Scientist: The target is Adhesin, from the Terrabacteria group; the sequence may cover just one of its domains.
Target sequence: MQVTDKALDKLEELRNTSDAGPGEGVTLVVTEDENLGLALMAPNDEDQVVEKDGDPVVIIPEPLIETLDGFVLDYVETPGQEGFTLERPNENEIVV
Starting binder sequence: SNAIEILKKAFRYMFSGGKLPGVSKEELIEEMRKSEELRKYFELMKENPDKMEEIAYELAELAGMKVLFEPKAFINMVKKLVEEVLN

Computed backbone of the complex, before any changes:
Amino acid sequence: MQVTDKALDKLEELRNTSDAGPGEGVTLVVTEDENLGLALMAPNDEDQVVEKDGDPVVIIPEPLIETLDGFVLDYVETPGQEGFTLERPNENEIVV
Amino acid sequence: SNAIEILKKAFRYMFSGGKLPGVSKEELIEEMRKSEELRKYFELMKENPDKMEEIAYELAELAGMKVLFEPKAFINMVKKLVEEVLN
């Protein structure tokens, strides 16, 4: 999974404003209805960890690494709509 | 404790879209049914619907997890889990 700079900054802000313990980062979770969720957890072994200044910011659970491969986690700020998005880039939209 | 380890596995399974290697949902439900401590929590939630959310967050913290987004989805998943464990 790729994390945009904007999404990374927002997830760092979320970690910093949410009572995170030492070594905890924002962990991605996938619900039964395939919605994205967020929780604070310490990474398990073999989890993918995206760090900033040596501290965990984003944690991708090992079971989800392959599932989320090729997805882009972004953050959008439009009037009336604000939040994280998780989308696979359209492979038919090859940049020419 | 064994109950905490079972609970951690259950939440990791539920929040991986059911894709935890080497873990079947049926075996996990059976492990929870055999845990007297987990059954006490689940029965308390069933008997006290007005405290179900409070207890669900307590279980998350025992498993080392603080739910940030979407708390209603988390609560609904715990409700389903309680029903499956208690039949």
């Amino acid at each position: 999974m790729q994390v945009t700079d904007k999404a990374l900054d927002k997830l760092e802000e979320l970690r910093n404003t949410s009572d995170a313990g030492p070594g905890e980062g924002v962990t991605l979770v996938v619900t039964e209805d395939e919605n994205l969720g967020l929780a604070l957890m310490a990474p398990n072994d073999e989890d993918q960890v995206v760090e900033k200044d040596g501290d965990p910011v984003v944690i991708i659970p090992e079971p989800l690494i392959e599932t989320l491969d090729g997805f882009v986690l972004d953050y959008v700020e439009t009037p009336g709509q604000e939040g994280f998005t998780l989308e696979r880039p359209n492979e038919n939209e090859i940049v020419v | 404790s064994n109950a905490i380890e079972i609970l951690k596995k259950a939440f990791r399974y539920m929040f991986s879209g059911g894709k935890l290697p080497g873990v079947s949902k049926e075996e996990l439900i059976e492990e929870m049914r055999k845990s007297e401590e987990l059954r006490k929590y689940f029965e308390l939630m069933k008997e006290n619907p007005d405290k179900m959310e409070e207890i669900a967050y307590e279980l998350a913290e025992l498993a080392g997890m603080k739910v940030l987004f979407e708390p209603k989805a988390f609560i609904n998943m715990v409700k389903k889990l309680v029903e499956e464990v208690l039949n």
The structures and the shifts in binding discussed here all come from calculation; none has been measured in a lab. The starting design is the current lead, so take a loop position first: what happens with proline in place of the binder's Phe69?

Colleague: That replacement is predicted to be strongly damaging, so the starting design stays the current lead. Phe69 packs against the target's Leu38 and also makes a backbone-to-backbone hydrogen bond with it. With proline, the model no longer places the residue dependably, so its new contacts can't be read. A likely reason is the loss of a large aromatic side chain from a greasy patch.

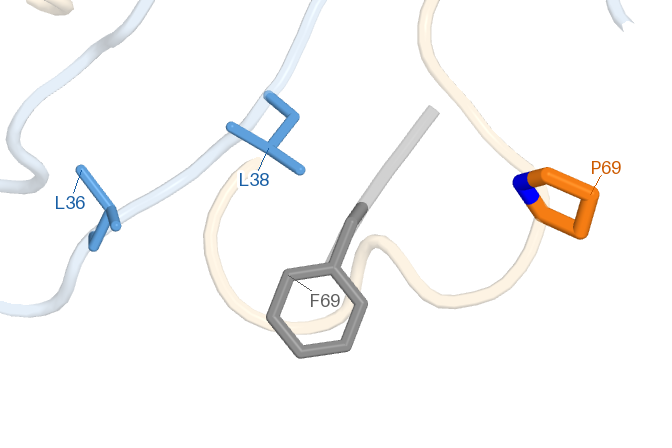
Proline (orange) in place of the binder's Phe69 (gray), laid onto the earlier design's pose, with the target's Leu36 and Leu38 in blue. Only one of the repeated predictions is pictured each time, with dashes for its possible hydrogen bonds; a bond that most other predictions lack is treated as absent in the text.

Scientist: Next door in the same loop, phenylalanine in place of the binder's Leu68?

Colleague: Disfavored by the calculation, and plainly so; the lead is unchanged. Leu68 packs on four target residues, Leu14, Leu38, Ala39 and Leu40, and its backbone hydrogen-bonds to the backbone of Leu38. The variant's placement at this position is uncertain. Phenylalanine is just as nonpolar but bulkier, so the inference is that the site has little room for extra size.

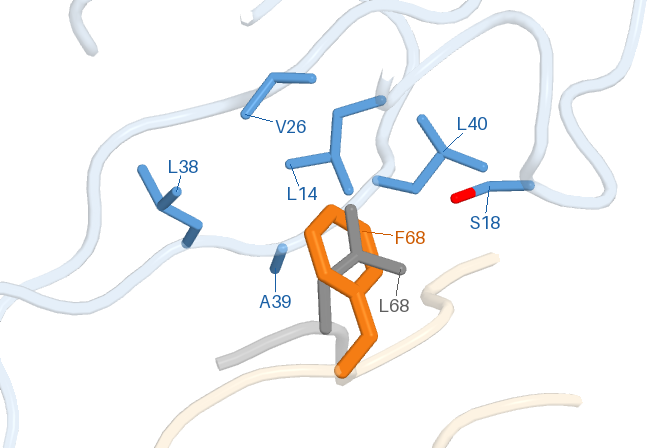
Phenylalanine in place of the binder's Leu68, near target residues Leu14, Ser18, Val26, Leu38, Ala39 and Leu40.

Scientist: Over to helix 1. What about leucine in place of the binder's Phe15?

Colleague: Predicted affinity falls, so the starting design is kept. Phe15 packs on the target's Val29 and shares a backbone-to-backbone hydrogen bond with Val30. Leucine keeps both contacts. Elsewhere, the binder's Arg12 stops packing on the target's Pro63. Leucine is smaller and has no aromatic ring, which may make its packing on Val29 less rewarding, but the contacts alone only partly account for the drop.

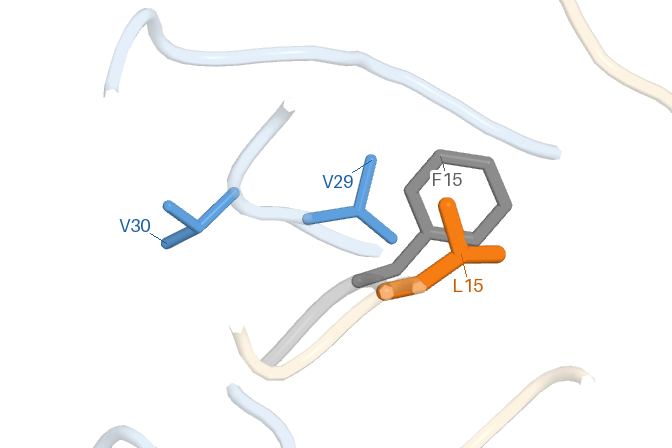
Leucine in place of the binder's Phe15, beside the target's Val29 and Val30.

Scientist: And valine in place of the binder's Pro21, in the loop after helix 1?

Colleague: This variant is expected to be a weaker binder, and the lead stands. Pro21 only grazes the target's Pro63, and valine has no lasting contact with the target at all. Losing a small nonpolar touch fits the direction of the result, though so slight a contact may not be the whole story.

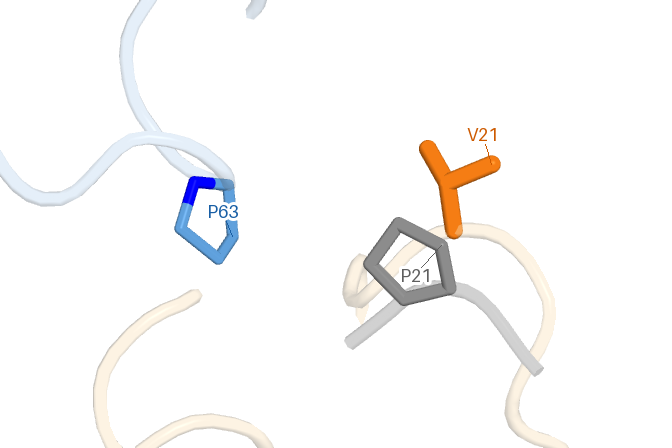
Valine in place of the binder's Pro21, with the target's Pro63.

Scientist: Back to Phe69, this time with valine in its place?

Colleague: It ranks far lower than the current lead, which remains the starting design. The contacts at stake are again the packing on the target's Leu38 and the backbone hydrogen bond to it, and the valine's position is not predicted with confidence. Valine is nonpolar, so greasiness alone doesn't seem to be enough. Like proline, it lacks the size and the aromatic ring of phenylalanine.

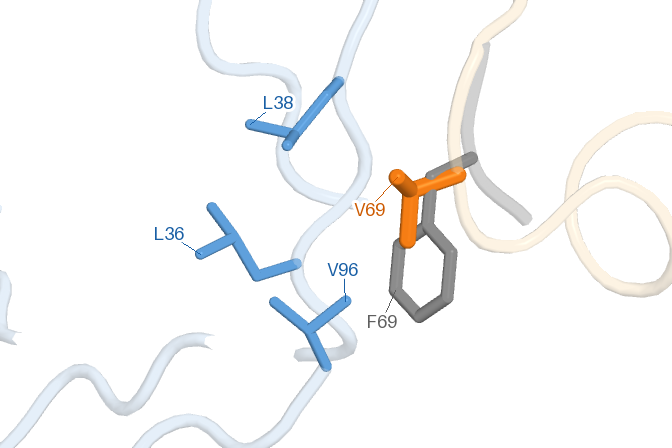
Valine in place of the binder's Phe69, near the target's Leu36, Leu38 and Val96.

Scientist: At Leu68 again, how does lysine do in its place?

Colleague: Damaging, according to the prediction, and it is not carried forward. Leucine's neighbors on the target are mostly nonpolar: Leu14, Leu38, Ala39 and Leu40. Lysine brings a positive charge into that setting, which probably costs more than its long chain can repay. Where the lysine ends up is unclear in the model.

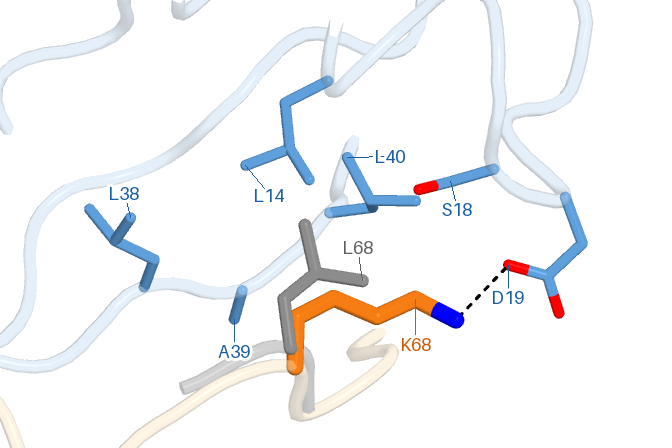
Lysine in place of the binder's Leu68, near target residues Leu14, Ser18, Asp19, Leu38, Ala39 and Leu40.

Scientist: Then serine at the same spot, in place of Leu68?

Colleague: Predicted affinity falls sharply, and the starting design stays in front. Serine is small and polar, so it can't be expected to replace leucine's packing across Leu14, Leu38, Ala39 and Leu40 of the target. That is the probable reason, although the variant's own contacts are not reliably predicted.

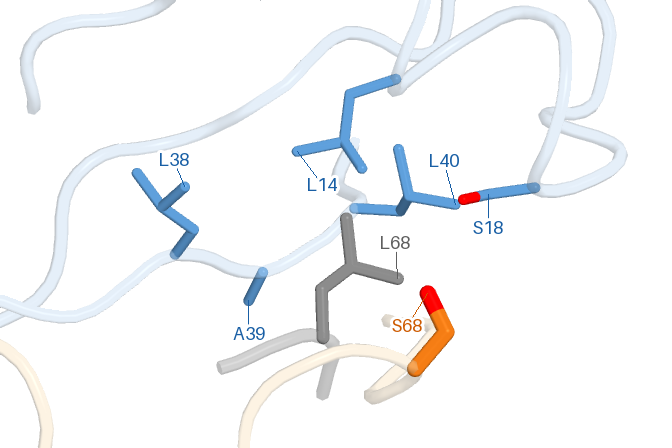
Serine in place of the binder's Leu68, near target residues Leu14, Ser18, Leu38, Ala39 and Leu40.

Scientist: A little earlier in that loop sits Gly64 of the binder. What does alanine do in its place?

Colleague: The calculation strongly disfavors it, so the lead doesn't change. Gly64 comes only marginally close to the target's Leu40 and Met41, and alanine's placement is uncertain. The contacts don't explain so large a drop. All that can be said is that alanine is bigger by one methyl group, and that the loop may not accommodate it.

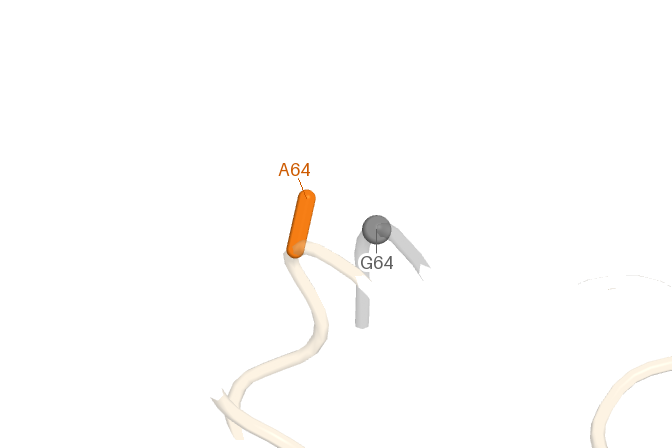
Alanine in place of the binder's Gly64, with no target residue close enough to be drawn.

Scientist: In helix 1, asparagine in place of the binder's Arg12?

Colleague: That variant is expected to be a much weaker binder, and the starting design is retained. Arg12 forms a salt bridge with the target's Asp47 and packs on Asn44 and Pro63. Asparagine is shorter and uncharged, so it cannot form that salt bridge, which is a reasonable explanation for the loss. Its actual pose is not confidently modelled.

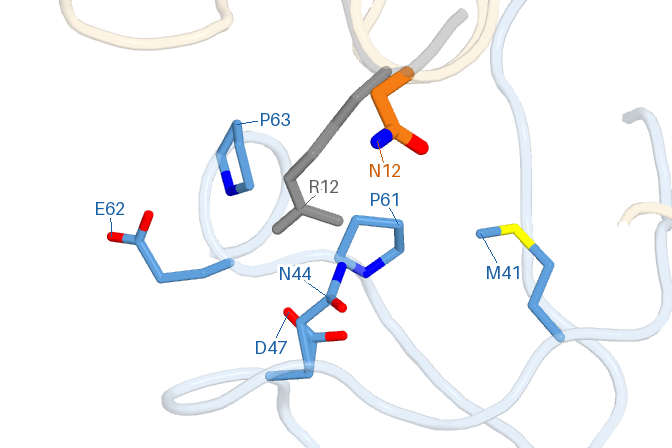
Asparagine in place of the binder's Arg12, near target residues Met41, Asn44, Asp47, Pro61, Glu62 and Pro63.

Scientist: Helix 5 also faces the target. What about tyrosine in place of the binder's Lys80?

Colleague: Tolerated: the predicted binding is about the same, and with no gain the lead stays put. Lys80 makes a salt bridge with the target's Glu32, and tyrosine finds no stable partner. Other binder residues shift, however. Lys25 picks up a salt bridge with Glu32 and Phe15 begins packing on Thr31, while Met77 gives up its packing on Thr31. The new salt bridge may offset the lost one.

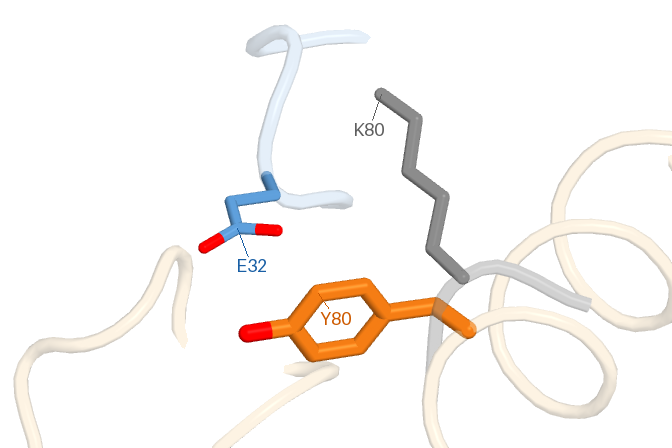
Tyrosine in place of the binder's Lys80, beside the target's Glu32.

Scientist: In helix 1 again, glycine in place of the binder's Ser16?

Colleague: Roughly neutral in the prediction, so the starting design is still the one to build on. Ser16 packs on the target's Pro63. Glycine, with no side chain to speak of, has only faint contact with Val30, Pro63 and Leu64, and Arg12 loses its packing on Pro63 as well. The inference is that serine's small side chain was contributing little here.

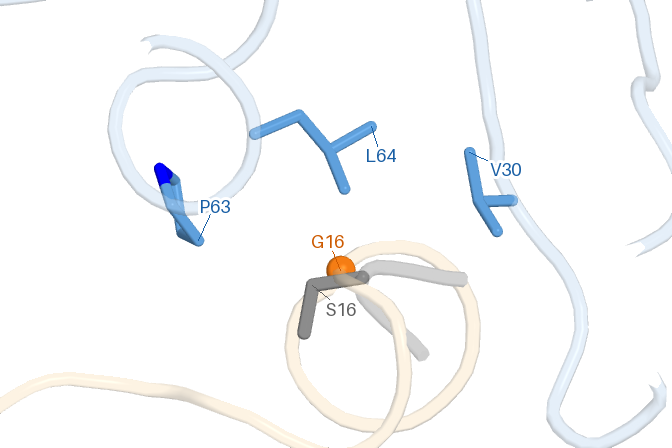
Glycine in place of the binder's Ser16, near the target's Val30, Pro63 and Leu64.

Scientist: One more at Leu68: valine in its place?

Colleague: It ranks far lower, and the lead is unchanged. Valine is nonpolar and only slightly smaller than leucine, yet the model can't place it with confidence against the target's Leu14, Leu38, Ala39 and Leu40. Set beside the phenylalanine, lysine and serine variants, this suggests that the site is selective for leucine's size as well as its nonpolar character.

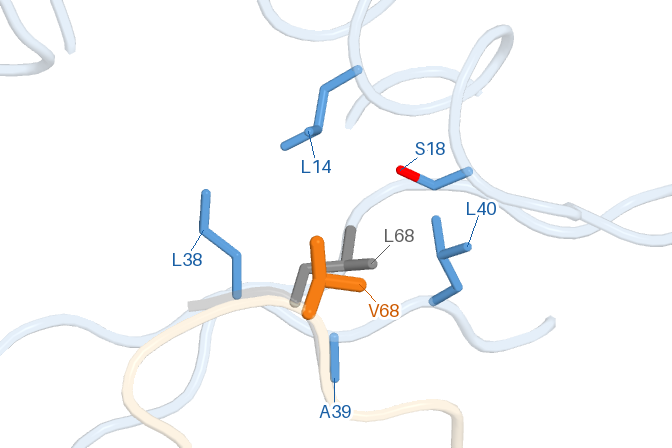
Valine in place of the binder's Leu68, near target residues Leu14, Ser18, Leu38, Ala39 and Leu40.

Scientist: And threonine in place of the binder's Ser16?

Colleague: Predicted to be advantageous, so this variant becomes the current lead. Serine packs on the target's Pro63 alone; threonine packs on both Pro63 and Leu64. Arg12 loses its packing on Pro63, but keeps its salt bridge with Asp47. Threonine's additional methyl group probably gives these nonpolar neighbors more to pack against.

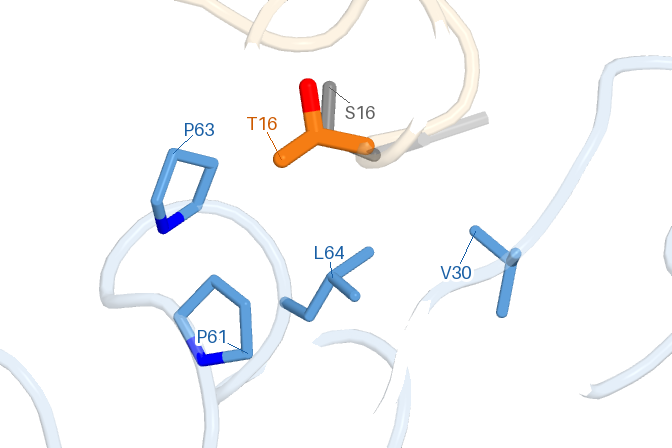
Threonine in place of the binder's Ser16, near the target's Val30, Pro61, Pro63 and Leu64.

Scientist: With Thr16 in place, what does proline do in place of the binder's Val67, in the loop beside Leu68?

Colleague: Predicted affinity rises again, and the variant carrying both Thr16 and Pro67 is the new lead. Position 67 itself hardly changes, since both side chains just skim the target's Leu38 and Ala39. The difference shows up nearby: Phe69 now packs on Val29, Thr31 and Gly37 instead of Leu38, while Met65 loses its packing on Ala39. Proline is more rigid than valine, so it may favor a loop shape that suits Phe69, but that is an inference.

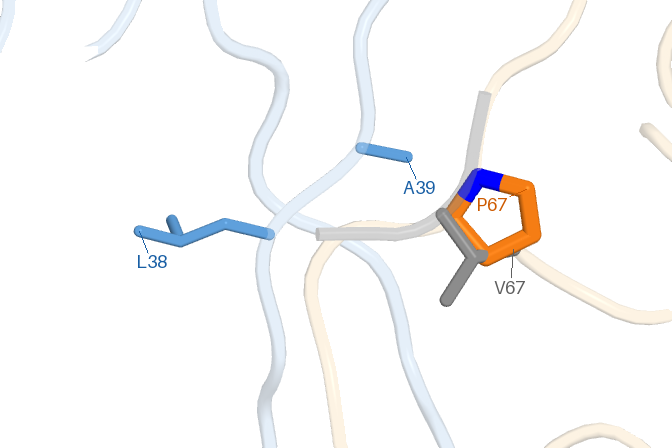
Proline in place of the binder's Val67, near the target's Leu38 and Ala39.

Scientist: On helix 5 of that lead, lysine in place of the binder's Asn76?

Colleague: Close to no change, so Asn76 stays. Asparagine hydrogen-bonds to the target's Glu32 and packs on it. Lysine also packs there and exchanges the hydrogen bond for a salt bridge. One polar interaction with an acidic residue appears to stand in for the other.

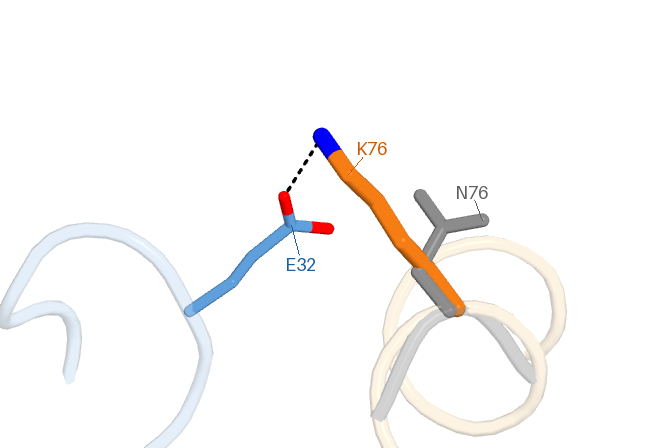
Lysine in place of the binder's Asn76, beside the target's Glu32.

Scientist: Finally, glycine in place of the binder's Glu70, right after Phe69?

Colleague: It is predicted to be damaging, and the lead with Thr16 and Pro67 holds. Neither glutamate nor glycine has a steady contact with the target. What disappears is the neighboring backbone hydrogen bond between Phe69 and the target's Leu38, so the effect is probably indirect.

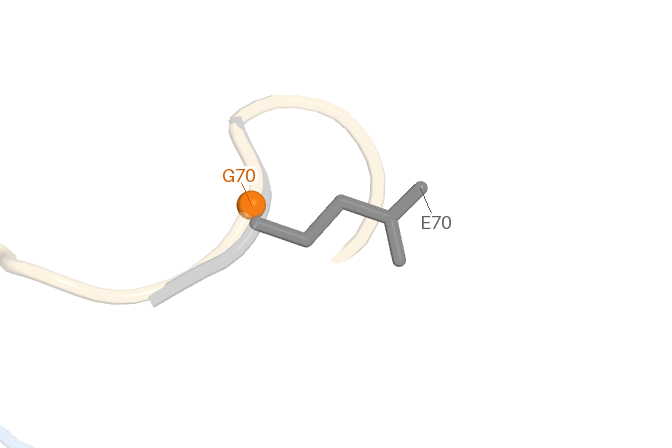
Glycine in place of the binder's Glu70, with no target residue close enough to be drawn.

Scientist: So which design comes out on top?

Colleague: The one with threonine in place of Ser16 and proline in place of Val67. Its predicted binding is far better than the starting design's, and its interface is modelled with confidence.
Final binder sequence: SNAIEILKKAFRYMFTGGKLPGVSKEELIEEMRKSEELRKYFELMKENPDKMEEIAYELAELAGMKPLFEPKAFINMVKKLVEEVLN

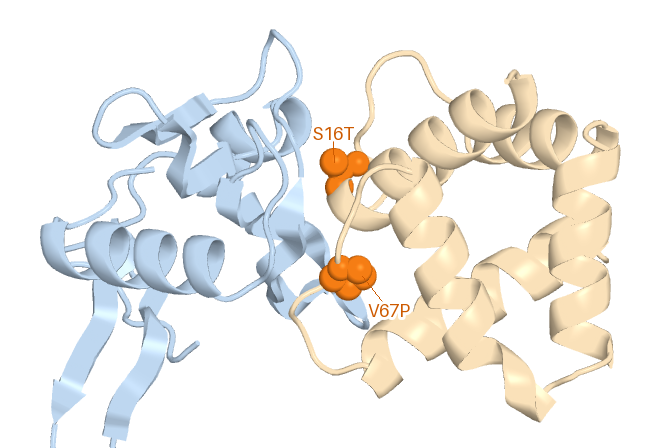
The whole final complex, with the target in pale blue, the binder in pale orange, and the side chains that differ from the start as orange spheres.

Scientist: What, then, does this target want from a binder?

Colleague: The predictions favor a nonpolar loop anchored by leucine at position 68, set against the target's Leu14, Leu38, Ala39 and Leu40. Larger, smaller, charged and polar replacements all lose there. Position 69 favors phenylalanine over valine or proline, and position 15 favors phenylalanine over leucine, so aromatic side chains look worth keeping at both.

Scientist: And around that core?

Colleague: Keep a long, positively charged side chain at position 12 to pair with the target's Asp47; asparagine is a poor substitute. At position 16, a small side chain with a methyl group, threonine, is favored near Pro63 and Leu64, whereas serine and glycine come out about equal. Proline is favored at both 21 and 67 over the valine compared with it.

Scientist: Where is there freedom, and what should be avoided?

Colleague: Facing the target's Glu32, positions 76 and 80 tolerate the replacements tried, so they look like less sensitive places to vary. Avoid disturbing the loop around the core, even where it hardly meets the target: alanine at 64 and glycine at 70 are both disfavored, for reasons the contacts explain poorly or only indirectly. Lys19, Met65, Lys66 and Met77 also touch the target, but no replacement there has been compared, so their importance remains open.